A helical minibinder against a cellobiose-specific IIA component

A phenylalanine projects from a helix of the cellobiose-specific IIA component of the PTS system from Carnobacteriaceae, forming a nonpolar patch with neighboring isoleucines. This patch and the largely acidic surface around it were the site for a 63-residue minibinder. All structures and outcomes described here were computed rather than measured, so the effects on binding are at best plausible estimates.

Target sequence: MEDLETIIFDIIIHSGNARALAYDALEKARSGEYKEIDRLMNECKEEMTLAHNTQTKLVQDEVRGEDVKISLLLIHAQDQLMTSMTEQTLIQQMIEMQKEINTLRE

Starting binder: SKEEEIIEAVIELESALDKMADTSGELKRAKRRGDKKKAAKLEKELDKIKKKARKLIKFLKSQ

In the starting model, binder residues L17 and M20 on the first helix and K50, A53, R54 and I57 on the second surrounded that phenylalanine, target F9. Binder D18 hydrogen-bonded to target H76 and Q80, while binder K28, R29 and R32 formed salt bridges farther along the site. Each mutant was made from the running best and compared with it.

The binder mutation R29L was favored by the calculation. Arginine had rested against target A20 and D24, forming a salt bridge with the latter. Leucine kept both neighbors and added target L21, while binder R33 took over the bridge. The gain probably came from covering a nonpolar spot without leaving the nearby acid unpaired. R29L was carried forward.

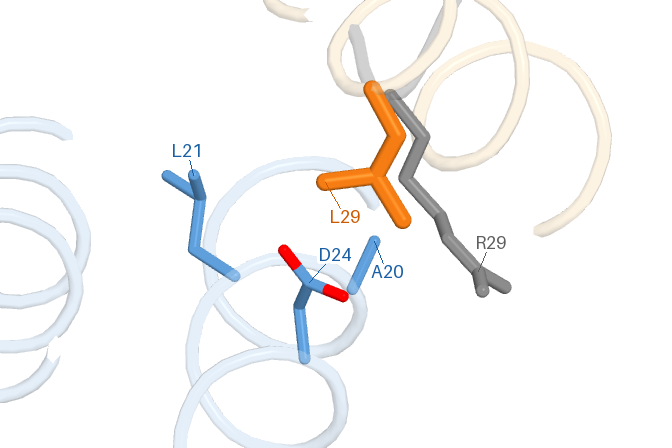
Binder R29L with target A20, L21 and D24, showing the old side chain in gray, the new one in orange and target residues in blue. The close-ups each come from a single predicted structure, whose polar contacts are dashed; the discussion ignores those that don't recur across predictions.

K50L made essentially no difference to the calculation. Both side chains lay against target F9, which suggests that the methylene groups of lysine already supplied what leucine could offer the ring. The running best kept K50.

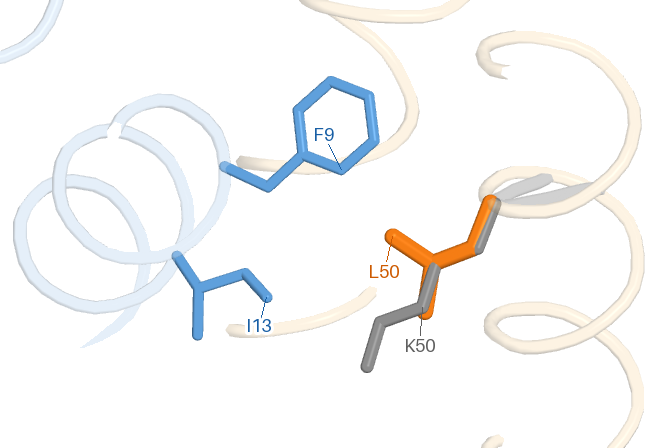
Binder K50L beside target F9 and I13.

L17A gave a better predicted binder. Leucine had pressed against target F9, I12 and H76, whereas alanine only grazed I12, L73 and H76. Losing nonpolar contact is usually costly, so the contacts alone do not explain the result. Possibly the larger side chain had crowded the helix as it settled on the target. Alanine was retained.

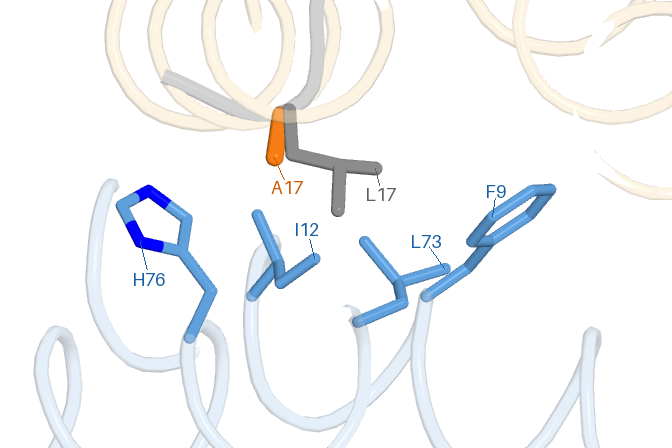
Binder L17A among target F9, I12, L73 and H76.

Together, K28L and K61R were strongly disfavored by the calculation. At binder position 28, leucine still touched target N17 and L21 but gave up the salt bridge to E47. At position 61, arginine paired with target D67, where lysine had paired with E5. Neighboring binder residues also lost packing against target F9, L21 and L40. The lost pairing with E47 may have mattered, but neither mutation was tested alone. Both were discarded.

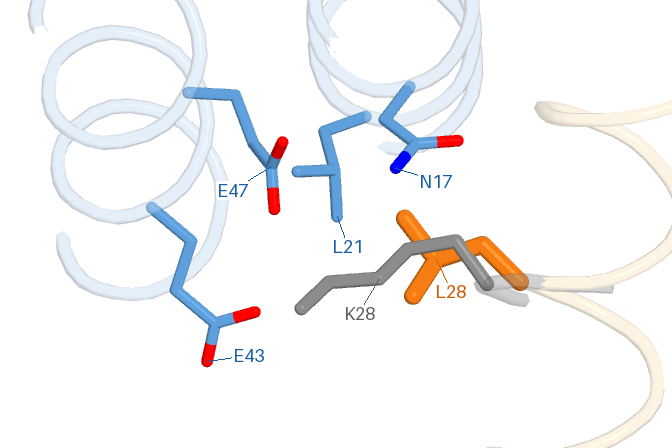
Binder K28L with target N17, L21, E43 and E47.

S24A was computed to be unfavorable. Alanine preserved the contact with target I13 but lacked the hydroxyl that had hydrogen-bonded to target N17. Among other shifts, binder D18 lost its hydrogen bond to target H76. In this setting the losses apparently outweighed new packing on target Q80 and E5, and the running best was unchanged.

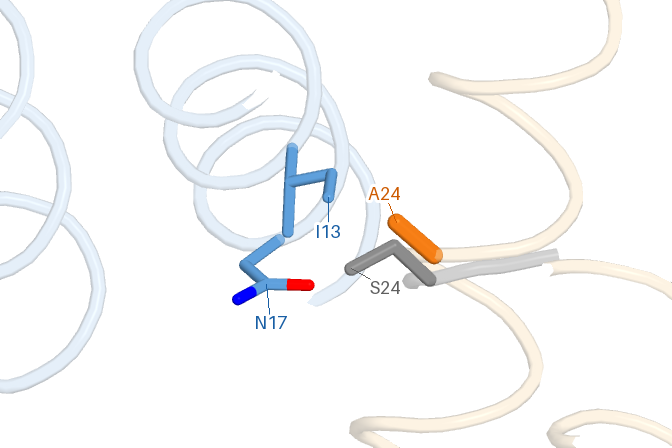
Binder S24A next to target I13 and N17.

The R32M mutant was neither a better nor a poorer predicted binder. Arginine had formed salt bridges with target E36 and E43 and leaned on L40; methionine lay against target L21 and E43. Binder K28 picked up a bridge to E43, which may have helped balance the exchange. The mutation was not kept.

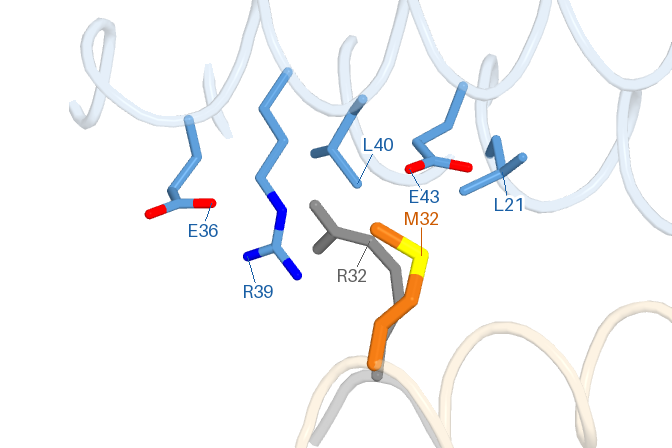
Binder R32M with target L21, E36, R39, L40 and E43.

A21S was computed to be about neutral. Alanine had made only glancing contact with target I12, G16 and Q80, while serine formed hydrogen bonds to target R19 and Q80. A hydroxyl entering an interface gives up bonds to water, which could explain the lack of net benefit. A21 stayed.

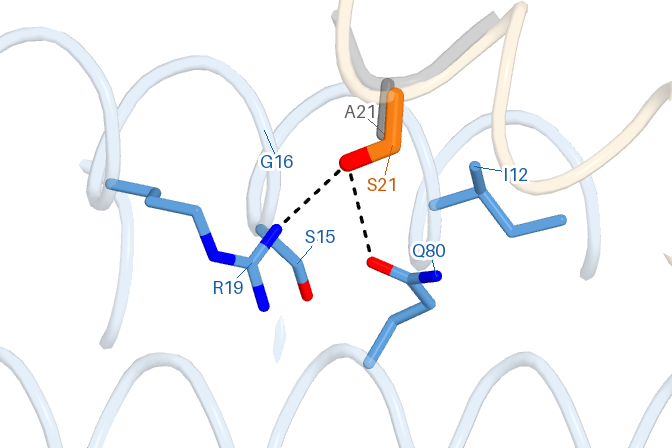
Binder A21S near target I12, S15, G16, R19 and Q80.

Combining G25W, R32I and I57Y produced a far poorer predicted binder. The mutant could not be placed reliably on the target, so its contacts are unknown. Previously, binder G25 had sat close to target G16, N17 and A20, binder R32 had paired with glutamates, and binder I57 had fitted against target E5, F9 and L73. Large rings at positions 25 and 57 may have lacked room, although no single cause can be assigned. All were dropped.

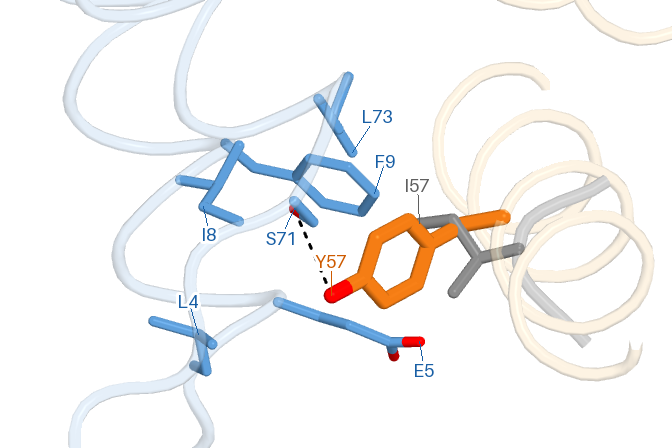
Binder I57Y with target L4, E5, I8, F9, S71 and L73.

The calculation favored the combination of V10K, S24A and K28Y. Lysine at position 10 touched target L72, as valine had. Tyrosine at position 28 stayed against target N17 and L21 and replaced the salt bridge to E47 with packing on that residue and a hydrogen bond to target E43. A ring tipped with a hydroxyl seems well suited to this border between nonpolar and acidic surface. Binder L13 also gained contact with target L72.

A24 again touched target I13 and lost the bond to N17. Since S24A alone had been unfavorable, its companions presumably offset or altered its effect, though their contributions cannot be separated. All three entered the running best.

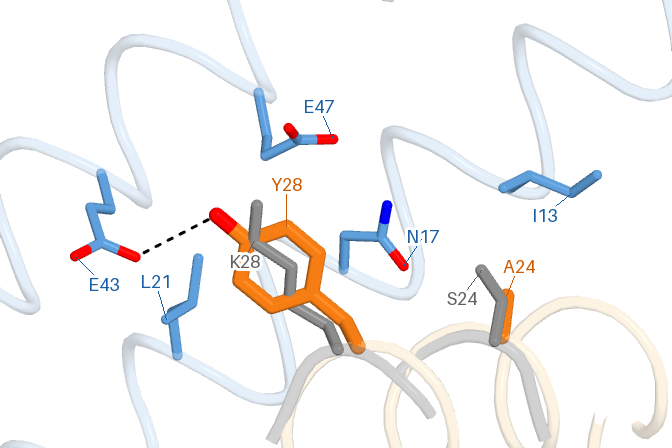
Binder K28Y and S24A with target I13, N17, L21, E43 and E47.

E14G with I57V was computed to be favorable. Glutamate had lain against target H76, which glycine scarcely reached, and valine kept isoleucine's contacts with target E5 and L73. No new interaction accounts for the improvement. Reduced bulk near target L73 and H76 may have eased the fit, as proposed for L17A, but either mutation could have been responsible. Both were carried forward.

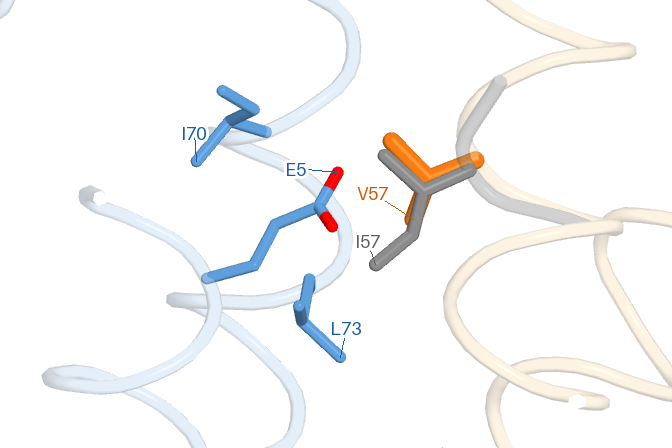
Binder I57V beside target E5, I70 and L73.

The calculation was indifferent to K61N. By this stage the lysine only brushed target E5, and asparagine found no lasting partner. There was apparently little to lose at this edge of the interface, and K61 remained.

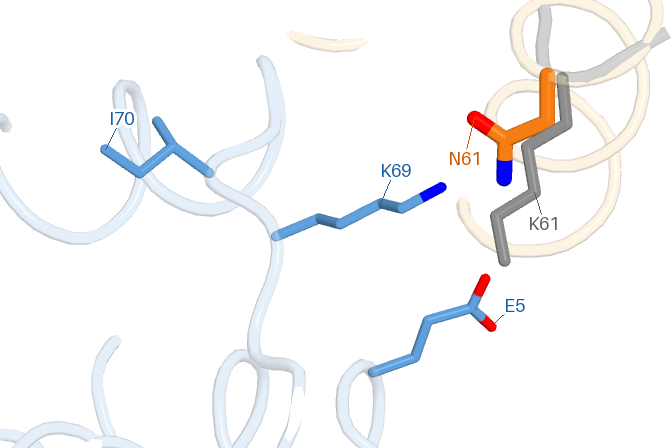
Binder K61N near target E5, K69 and I70.

A mutant carrying A17L, L60K and Q63M was computed to be highly unfavorable. Binder A17 had by now settled against target H76. Leucine there reached target F9, I12 and L73 as well, but binder L13 lost its contacts with target L72 and L73. Position 60 only skimmed target L72 with either side chain, and position 63 had no stable contact. Given the earlier L17A result, the restored leucine is the likeliest cause. None of the mutations was kept.

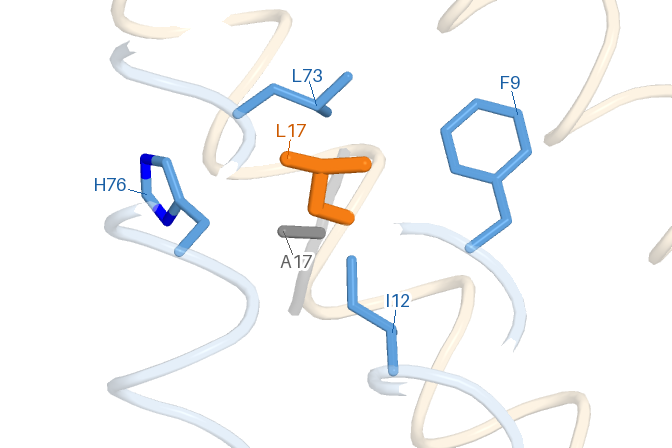
Binder A17L among target F9, I12, L73 and H76.

Pairing K10I with A17L gave a much poorer predicted binder. Isoleucine made less contact with target L72 than lysine had, and leucine again extended beyond target H76 to F9, I12 and L73. K10I may have contributed, but a large penalty recurring with different companions pointed to A17L. The pair was set aside.

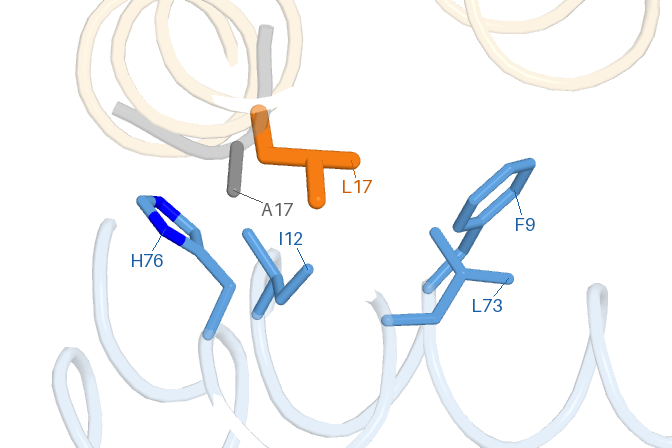
Binder A17L with target F9, I12, L73 and H76.

A17Y, made alone, was heavily disfavored by the calculation. Tyrosine added target I8, F9 and I12 to alanine's contact with H76. Meanwhile, binder K10 and L13 parted from target L72, and binder R54 lost a salt bridge to target D3. The ring seems to have acted as a wedge, gaining local contact at the expense of its neighbors. The running best kept alanine.

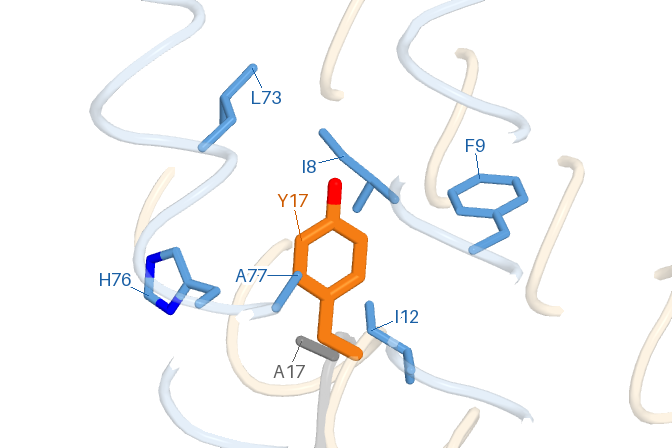
Binder A17Y with target I8, F9, I12, L73, H76 and A77.

M20I, K50V and R54L together yielded a poorer predicted binder. Isoleucine kept methionine's contacts with target F9 and I12 but missed I13, while valine, like lysine, touched F9. The contacts changed most at position 54, where arginine had formed salt bridges with target D3 and E5, hydrogen-bonded to T6 and lain along E5 and F9. Leucine retained only packing on E5. A long stem with a charged tip plausibly suits this mixed surface better, although R54L was not isolated. The mutations were not adopted.

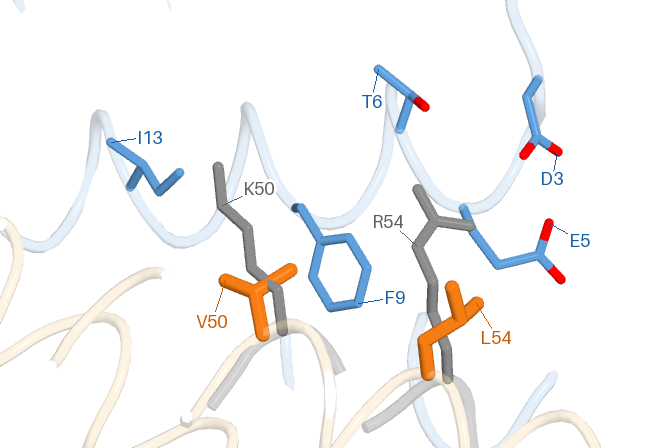
Binder R54L and K50V with target D3, E5, T6, F9 and I13.

A17W was computed to be very unfavorable. Tryptophan spread from target H76 onto I8, I12 and L73, but binder L13, A21 and Y28 lost their packing on target L72, Q80 and E47, respectively. Losses on both sides of the mutation suggest that the indole displaced the helix, consistent with the results for leucine and tyrosine. It was discarded.

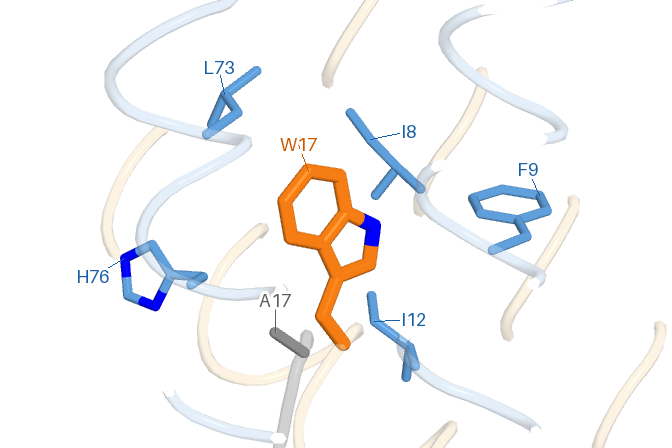
Binder A17W among target I8, F9, I12, L73 and H76.

The best design overall was the one reached with E14G and I57V, which also carried V10K, L17A, S24A, K28Y and R29L. It was a far better predicted binder than the start, and its interface was modelled with confidence.

Final binder: SKEEEIIEAKIELGSAADKMADTAGELYLAKRRGDKKKAAKLEKELDKIKKKARKLVKFLKSQ

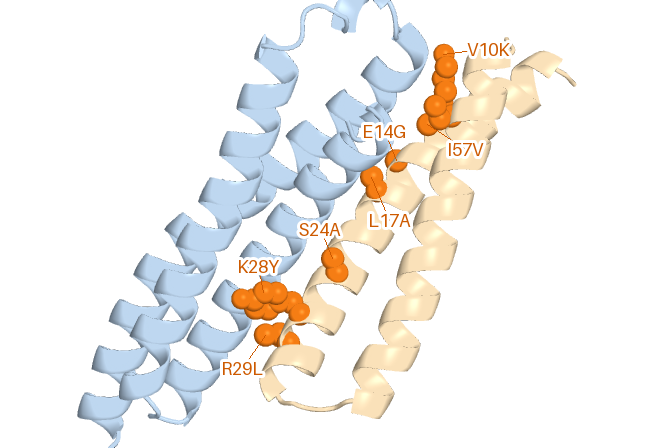
The final complex, with the target in pale blue, the binder in pale orange and side chains that differ from the start as orange spheres.

For this target, the predictions favor a binder that surrounds target F9 with aliphatic surface, supplied here by M20, K50, A53 and R54, and covers target L72 and L73 with K10, L13 and V57. Opposite target H76 they favor small side chains, most clearly alanine at binder position 17, with glycine at 14 supported only in combination. Leucine, tyrosine and tryptophan at 17 are best avoided despite their extra contacts, and large rings at 25 and 57 deserve caution.

Around this core, the predictions favor matching both the nonpolar and the polar parts of the surface. Binder position 29 suits leucine against target A20, with binder R33 pairing with target D24 and binder D18 bonding to target Q80. Binder Y28 and R54 each combine packing with a polar tip directed at target acids, and mutants that included leucine at either position were disfavored. The hydroxyl at binder position 24 appears worth keeping unless other mutations compensate, whereas added hydrogen bonds at 21 and greater hydrophobicity at 32 or 50 brought no predicted gain.